A minibinder against a GntR-type helix-turn-helix protein

A phenylalanine stands out from one helix of the target, an HTH gntR-type domain-containing protein from Hyphomicrobiales, offering an aromatic ring among charged neighbours. The rest of the site runs across a leucine-rich surface with glutamates along its border. The structures and binding outcomes described here were all predicted by computation, and none was measured in an experiment.

The target sequence, which may be one domain of the protein, was: MIVRHELQPGEWIAEAQLSQALGVSRTPLREALKALAAERLVVLHPFRGATVTDLSLEQVEHLFETQAILEAQAARLAASRASAAEIAAFEKKHLRMLGYFTRGDRKPYFELNQELHRDLVAMSHNPVIIETHAVILTQVERARFAALDIGHRWEESVAQHEAILLALKARDIEHLGQLVGIHVIGTGQTVRVALRTLETDLPLAAVCSQSEPSPPAARNNKTRSMAGRGS

The starting design, a minibinder of 83 residues, was: SLSVIFFFANKLAQHILDAYAKALGLGDKEEVKKLNEEFKKKIEEQMEKQRAKGLPKAFIKSLRELLKEYKEKLKEEAEEDDD

Predicted structure:
């Protein structure tokens, strides 16, 4: 009963275990863990190591809201500031991503998709926006990576990316910003639905803890009792 | 899930190499940026291979080997600056 509420210790990562497994001394490991903590991927525990932060559905919602604000404004700046060469490179990468979509290659599609988001923000030529976005994007990537094993609708995402490319090439400032904002919010909805499905069947923390996947709910999930649900 | 293990280990390894470069005083050199990009690319190749097989221990082992290799490459860059 109470033991289930301690799934967070199953995400515990001992500093000594990491040092031994990776063949690195304490100092560079501690600096790396501090960097992960600054990215909010871990919480540090002095002299003991770190725990992986929880990725709640509420945090995912807040992350995508923030991403949408930053990327929409960065896109507006990119419409006026991007060079013709930068836009041509963006189009070339977009066409490569579309090729992966056509072949059904999910992983390289999503990798190029994330690169395109970074490239769009980089074309704002505002280093403060770029740096702030990078902090947010690490957590967004974590959420998207966790959702990769669950299908979602590609056709809507591809259509949105096509519209974004056309607005960028046209340097249509307000339309581009609006399209990017809508796209990011929509992606966030898809990721949250996928993560909610995963939490319903198996909590993310329990999956990350590598605990025995055999469900302890043999008493709760009695097949004959569930068939009796028709009662 | 296994995905979270691979994601965490990938990020941790990249920051460890950054820490090595910082300790050697190499922070913003073009050669270090190239080494970091090579390192990141090789980690991602190993992650794809070992994740497809469901082998997180093999991934950790490959990270150990890559960290050792690239630590030595960073040391070589620091020695070239002394010449």
């Amino acid at each position: 009963m109470i033991v289930r509420h301690e799934l967070q210790p199953g995400e515990w990562i001992a500093e000594a275990q990491l040092s031994q497994a990776l063949g690195v001394s304490r100092t560079p490991l501690r600096e790396a863990l501090k960097a992960l903590a600054a990215e909010r991927l871990v919480v540090l525990h002095p002299f003991r190591g770190a725990t992986v932060t929880d990725l709640s559905l509420e945090q995912v919602e807040h992350l995508f809201e923030t991403q949408a604000i930053l990327e929409a404004q960065a896109a507006r700046l990119a419409a006026s500031r991007a060079s013709a060469a930068e836009i041509a490179a963006f189009e070339k990468k977009h066409l490569r991503m579309l090729g992966y979509f056509t072949r059904g290659d999910r992983k390289p599609y999503f990798e190029l998709n994330q690169e395109l988001h970074r490239d769009l923000v980089a074309m704002s030529h505002n280093p403060v926006i770029i740096e702030t976005h990078a902090v947010i994007l690490t957590q967004v990537e974590r959420a998207r990576f966790a959702a990769l094993d669950i299908g979602h609708r590609w056709e809507e995402s591809v259509a949105q990316h096509e519209a974004i490319l056309l607005a960028l090439k046209a340097r249509d400032i307000e339309h581009l910003g609006q399209l990017v904002g809508i796209h990011v919010i929509g992606t966030g909805q898809t990721v949250r639905v996928a993560l909610r499905t995963l939490e319903t069947d198996l909590p993310l923390a329990a999956v990350c803890s590598q605990s025995e996947p055999s469900p302890p709910a043999a008493r709760n999930n009695k097949t004959r009792s569930m068939a009796g649900r028709g009662s | 899930s296994l995905s979270v293990i691979f994601f965490f280990a990938n990020k941790l390894a990249q920051h460890i190499l950054d820490a090595y470069a910082k300790a050697l005083g190499l922070g913003d050199k073009e050669e270090v940026k190239k080494l970091n990009e090579e390192f990141k690319k090789k980690i991602e190749e190993q992650m794809e291979k070992q994740r497809a097989k469901g082998l997180p221990k093999a991934f950790i082992k490959s990270l150990r080997e890559l960290l050792k290799e690239y630590k030595e490459k960073l040391k070589e860059e620091a020695e070239e600056d002394d010449d």

At the start, the binder's first helix lay along the site, its second reached the target's phenylalanine, Phe145, and its third rested near target Leu22. Each step altered the best design so far, called the reference, and was compared with it.

The first step was I5T, at a first-helix isoleucine that had no lasting contact with the target. The design ranked about level with the reference, and the change was not kept. The threonine formed a hydrogen bond to the backbone of target Leu7, which may have done little more than replace a bond to water.

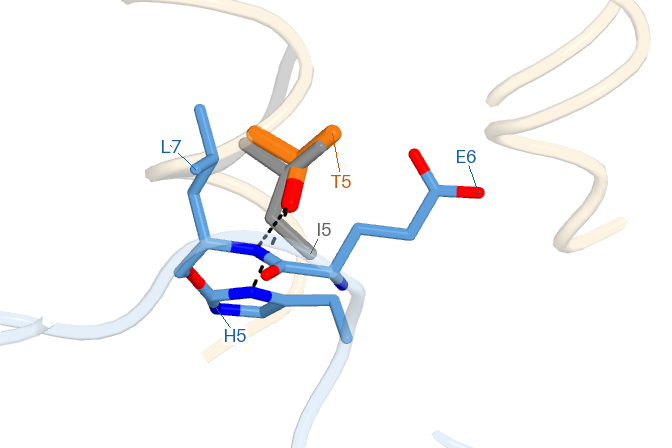
The I5T change near target His5, Glu6 and Leu7, with the old binder laid onto the new pose, the old side chain gray, the new one orange and target residues blue. Only one of the repeated predictions is pictured each time, with dashes for its possible hydrogen bonds; the text counts only contacts that most of the models share.

Next came S3N, near the beginning of the same helix, where the serine lay against target Phe145 and hydrogen-bonded to target Asp149. This design was predicted to bind better and became the reference. The asparagine still touched Phe145 and now bonded to its backbone. Its longer amide side chain probably reached a main-chain partner that was less accessible to serine.

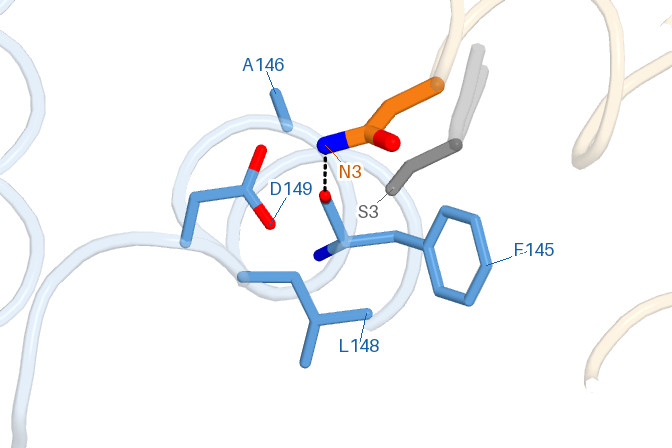
The S3N change beside target Phe145, Ala146, Leu148 and Asp149.

K11R/L12M altered the middle of the first helix. Binder Lys11 had touched target Leu41 and formed a salt bridge with Glu141, while binder Leu12 sat among target Leu18, Leu22, Leu29, Ala32, Leu33 and Leu36. The modelled interaction was about as strong as before, so the reference stood. The arginine paired with target Glu39 instead, the methionine met only Leu18 and Leu36, and binder Ala19 gained contact with target Glu31. Gains and losses may have offset each other.

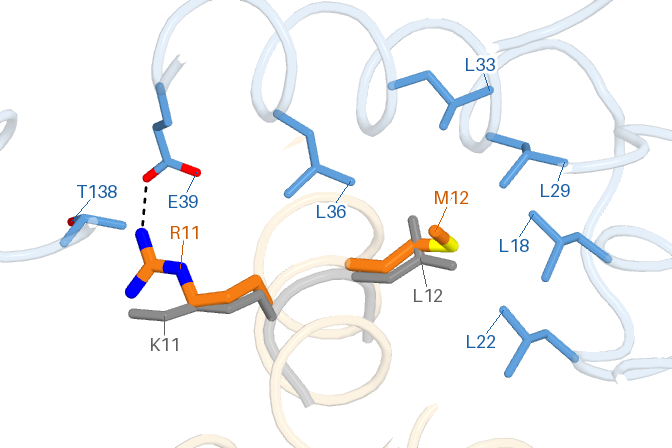
The K11R/L12M changes with target Leu18, Leu22, Leu29, Leu33, Leu36 and Glu39.

F8Y/E48Y placed a tyrosine in each of the first two helices. In the reference, binder Phe8 lay against target Leu7, Val42 and Val52, and binder Glu48 formed a salt bridge with target Lys107. The ranking hardly moved, and neither change was retained. Tyr8 hydrogen-bonded to target Arg142 and the backbone of target Leu41, while Tyr48 touched Lys107 without the charge pairing. The new bonds may only have repaid the cost of burying a hydroxyl or losing the bridge.

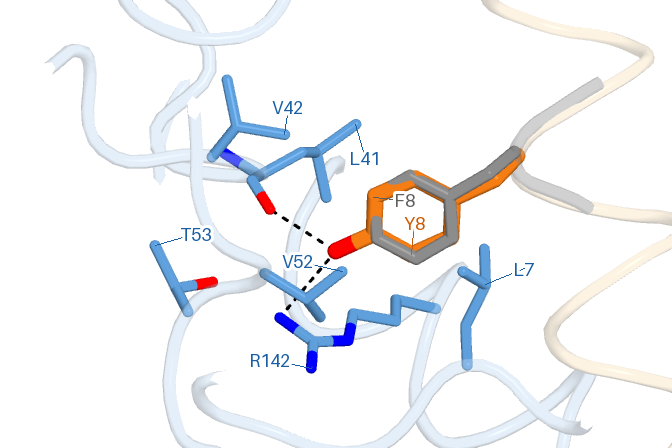
The F8Y change among target Leu7, Leu41, Val42, Val52 and Arg142.

V4N replaced a first-helix valine that merely brushed target Leu7 and Pro9. Predicted binding was much the same, and the valine stayed. The asparagine rested on Pro9 and hydrogen-bonded to target Gln8. As in the first step, an added polar bond to this target loop seemed to be worth little.

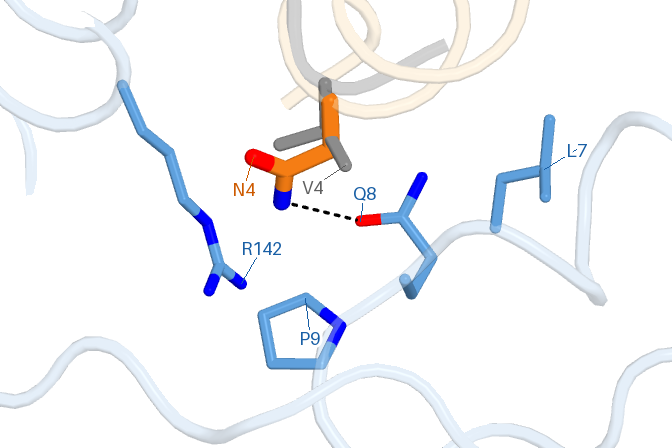
The V4N change near target Leu7, Gln8 and Pro9.

In M47L/R64Y, the second-helix methionine had touched target Phe145. The third-helix arginine had lain across target Leu22 and Gly23, bonding to the backbone of Gln20 and Ala21. The pair ranked alongside the reference and was set aside. Leu47 preserved the contact with Phe145, and Tyr64 covered Leu22 and Gly23 without the hydrogen bonds, which suggested that those bonds were dispensable.

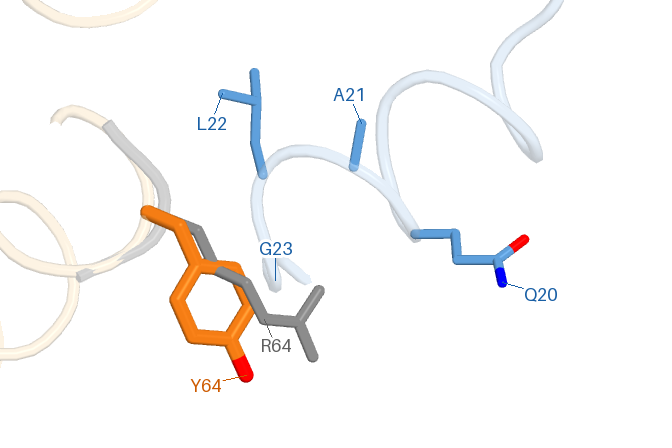
The R64Y change beside target Gln20, Ala21, Leu22 and Gly23.

R64T then exchanged that same arginine, with its contacts from target Gln20 to Gly23, for a much shorter residue. The modelled interaction grew neither stronger nor weaker, and the arginine remained. Threonine touched Leu22 and bonded to the backbone of Ala21 and Leu22, while binder Leu67 lost its contact with Leu22. This stretch of target backbone apparently accepted a small hydroxyl about as readily as a long charged group.

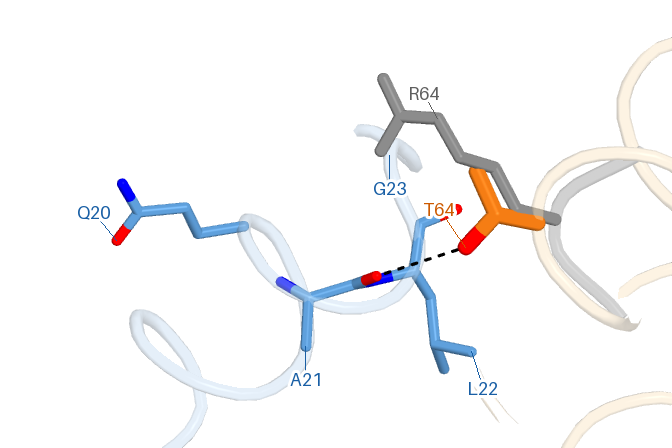
The R64T change with target residues Gln20 through Gly23.

K11R/R64K swapped the two kinds of basic side chain, at the lysine that met target Leu41 and Glu141 and the arginine that bonded to target Gln20 and Ala21. No clear difference in binding was predicted, and the reference was unchanged. Arg11 again paired with target Glu39, this time keeping contact with Leu41. Lys64 lay on target Leu22 and Gly23 without backbone bonds. Either nearby glutamate seemed able to partner a positive charge at binder position 11.

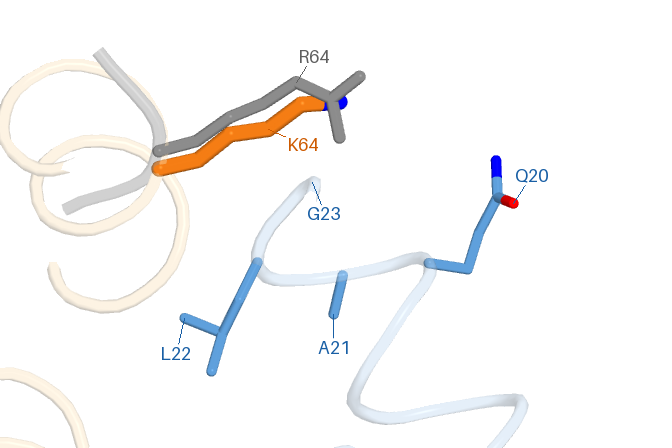
The R64K change against target Gln20, Ala21, Leu22 and Gly23.

F7Q changed a first-helix phenylalanine whose ring sat among target Leu41, Glu141, Arg142 and Phe145. The design was predicted to bind worse and was dropped. Glutamine reached Arg142 and Phe145 but not the other residues. Elsewhere, binder Phe8 gained contact with target Leu18, and binder Glu44 no longer lay near the like charge of target Glu111. A flexible amide was probably a poor substitute for a broad ring that could cover both hydrophobic residues and the carbon stems of charged ones.

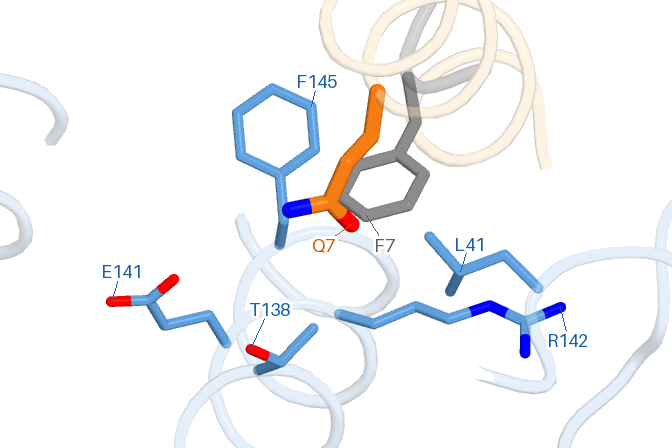
The F7Q change among target Leu41, Glu141, Arg142 and Phe145.

K57H concerned a third-helix lysine with no persistent partner on the target. It left the ranking essentially where it was and was not adopted. The histidine only grazed target Met1, presumably too lightly to matter.

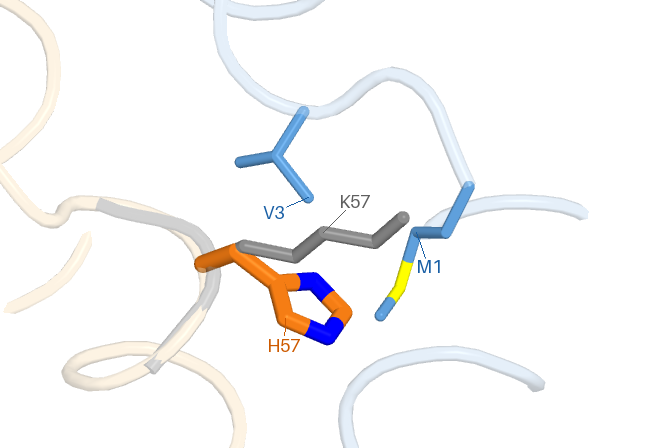
The K57H change near target Met1 and Val3.

F6H/R51V altered two binder residues around target Phe145. Phe6, in the first helix, had skimmed it, while Arg51, in the second, lay against it and formed a salt bridge with target Asp149. The modelled interaction got weaker, and both changes were discarded. His6 made no stable contact, Val51 kept Phe145 but lost the bridge, and binder Glu48 came close to the like charge of target Glu111. Poorer charge pairing was a plausible cause, although neither change was tested alone.

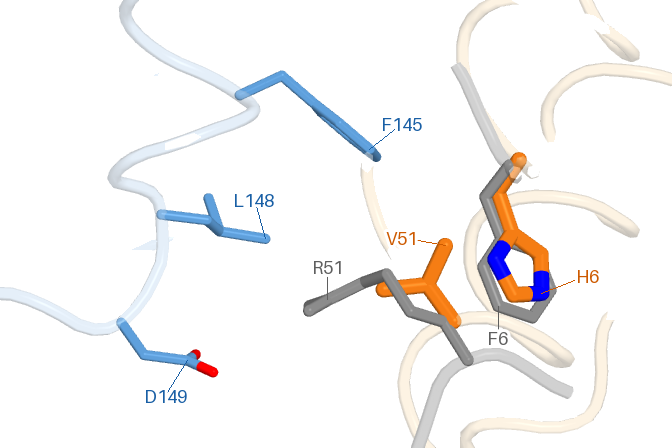
The F6H/R51V changes with target Phe145, Leu148 and Asp149.

A19E put a charge late in the first helix, where the alanine had touched target Pro28. The result ranked on a par with the reference, which was retained. The glutamate kept that contact and also reached target Glu31, bringing two negative charges together. The added contact may have balanced the repulsion, or water may have screened it.

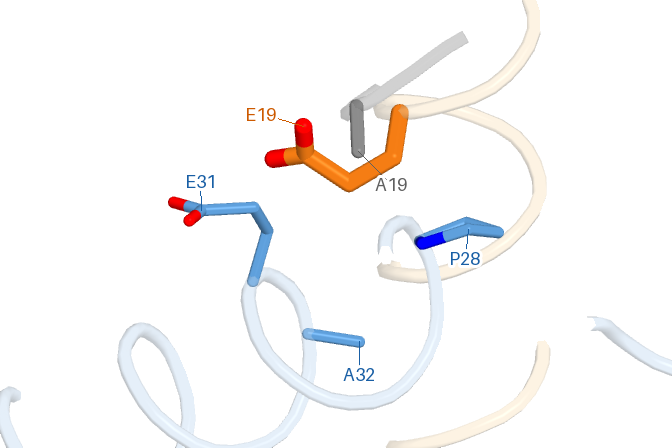
The A19E change beside target Pro28, Glu31 and Ala32.

H15W enlarged a first-helix histidine that lay over target Ala32, Ala35 and Leu36 and hydrogen-bonded to Glu39. Predicted binding held steady, and the change went no further. Tryptophan reproduced those contacts and also leaned on Glu39, with which binder Lys11 gained a salt bridge. The smaller ring perhaps already covered the useful part of this surface.

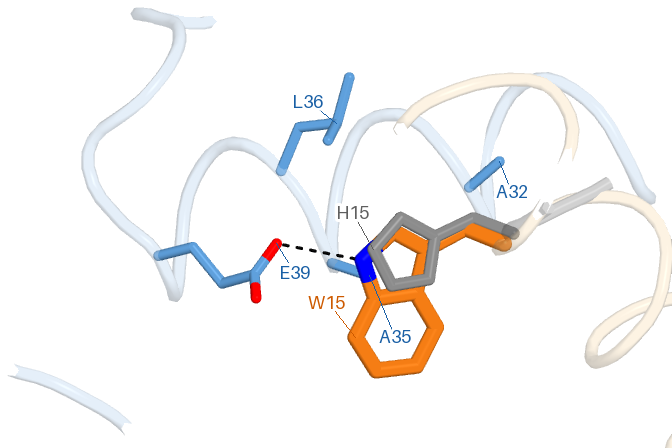
The H15W change over target Ala32, Ala35, Leu36 and Glu39.

H15K/A52E replaced the same histidine, along with a second-helix alanine that had no regular target contact. This design ranked about the same as the reference and was not carried forward. Lys15 lay over target Ala32, Ala35 and Leu36 and formed a salt bridge with Glu39, while Glu52 found no partner. Histidine, tryptophan and lysine each combine a carbon surface with a hydrogen-bond donor, which may explain their similar showing.

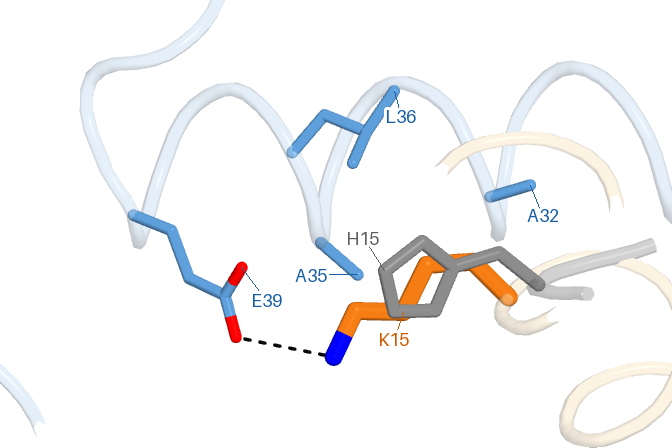
The H15K change with target Ala32, Ala35, Leu36 and Glu39.

F7I/A9V introduced two branched side chains into the first helix. Binder Phe7 had rested among target Leu41, Glu141, Arg142 and Phe145, and binder Ala9 had just reached target Leu7. The design ranked worse and was rejected. The binder shifted on the target, with Ile7 retaining only Arg142 and Phe145, and Val9 still scarcely meeting Leu7. Binder Asn3 lost its hold on Phe145 and binder Glu48 left target Lys107, although binder Phe8 gained target Leu18. Taken with F7Q, this pointed to loss of the ring as the likely cause, but a contribution from the valine could not be excluded.

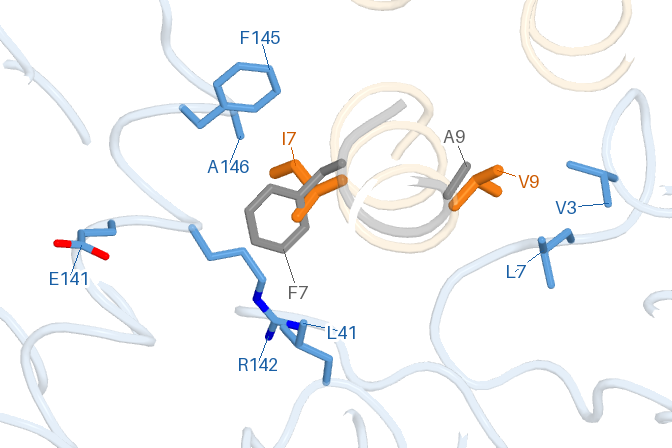
The F7I/A9V changes with target Leu7, Leu41, Glu141, Arg142 and Phe145.

F8M/A9L changed adjacent first-helix residues, the phenylalanine that touched target Leu7, Val42 and Val52 and the alanine that brushed Leu7. The modelled interaction got stronger, and this design became the reference. Met8 lay against target Leu7 and Leu41, and Leu9 made full contact with Leu7. Binder Val4 gained target Ala146 and binder Ile5 gained target Gln8, while binder Leu12 lost target Leu18, Leu22 and Ala32. A flexible methionine and a longer leucine may together have seated the beginning of the helix more closely, though neither could be credited separately.

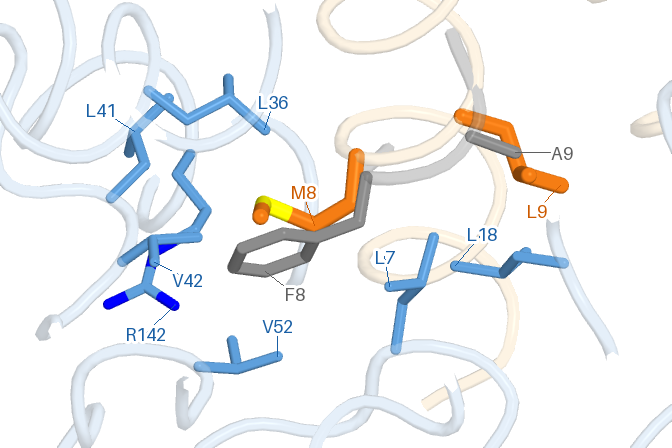
The F8M/A9L changes among target Leu7, Leu41, Val42 and Val52.

I5W was made on this new reference, in which the binder's isoleucine touched target Glu6 and Gln8. The design was predicted to bind about equally well, and the isoleucine was kept. Tryptophan lay against target Arg4 and Leu7 instead, and binder Leu12 regained target Ala32. The large ring appeared to trade one set of peripheral contacts for another.

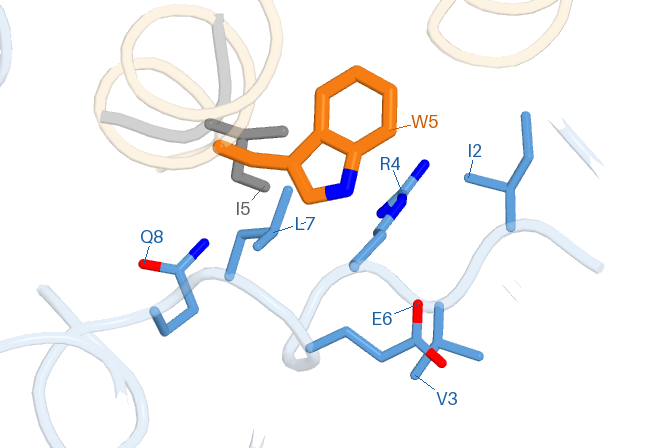
The I5W change near target Arg4, Glu6, Leu7 and Gln8.

The best design overall carried S3N/F8M/A9L. It ranked far better than the starting design, and its interface was predicted with confidence.

Its sequence was: SLNVIFFMLNKLAQHILDAYAKALGLGDKEEVKKLNEEFKKKIEEQMEKQRAKGLPKAFIKSLRELLKEYKEKLKEEAEEDDD

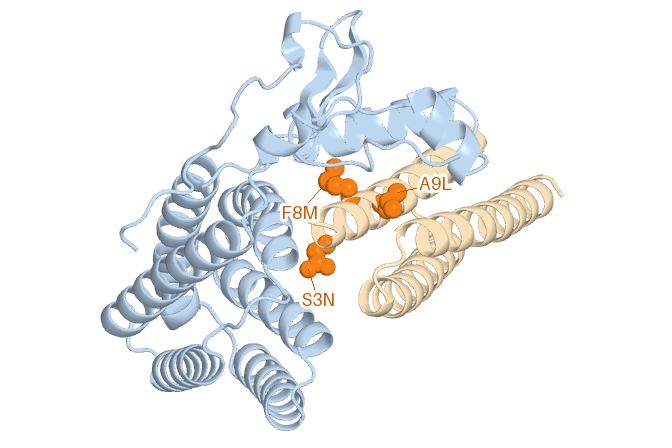
The whole final complex, with the target pale blue, the binder pale orange and the side chains that differ from the start shown as orange spheres.

The predictions favored a binder whose first helix carried most of the interface and fitted closely around target Phe145. There they preferred asparagine to serine at binder position 3, bonding to the target backbone, and phenylalanine at position 7, spanning target Leu41 and Phe145. Methionine at position 8 and leucine at position 9 were favored as a pair against target Leu7. Arginine at position 51, bridging to target Asp149, appeared worth keeping together with Phe6.

Other binder positions allowed more choice. Position 11 accepted lysine or arginine near the target's glutamates, and position 15 accepted varied side chains that covered target Ala32, Ala35 and Leu36 while bonding to Glu39. Positions 12 and 47 took leucine or methionine, and position 64 tolerated every replacement tried, each still touching target Leu22. Extra hydrogen bonds or bulk at positions 4 and 5 brought no predicted gain. What the predictions argued against was replacing the ring at position 7 with a polar or smaller branched side chain, or giving up Phe6 and Arg51 together.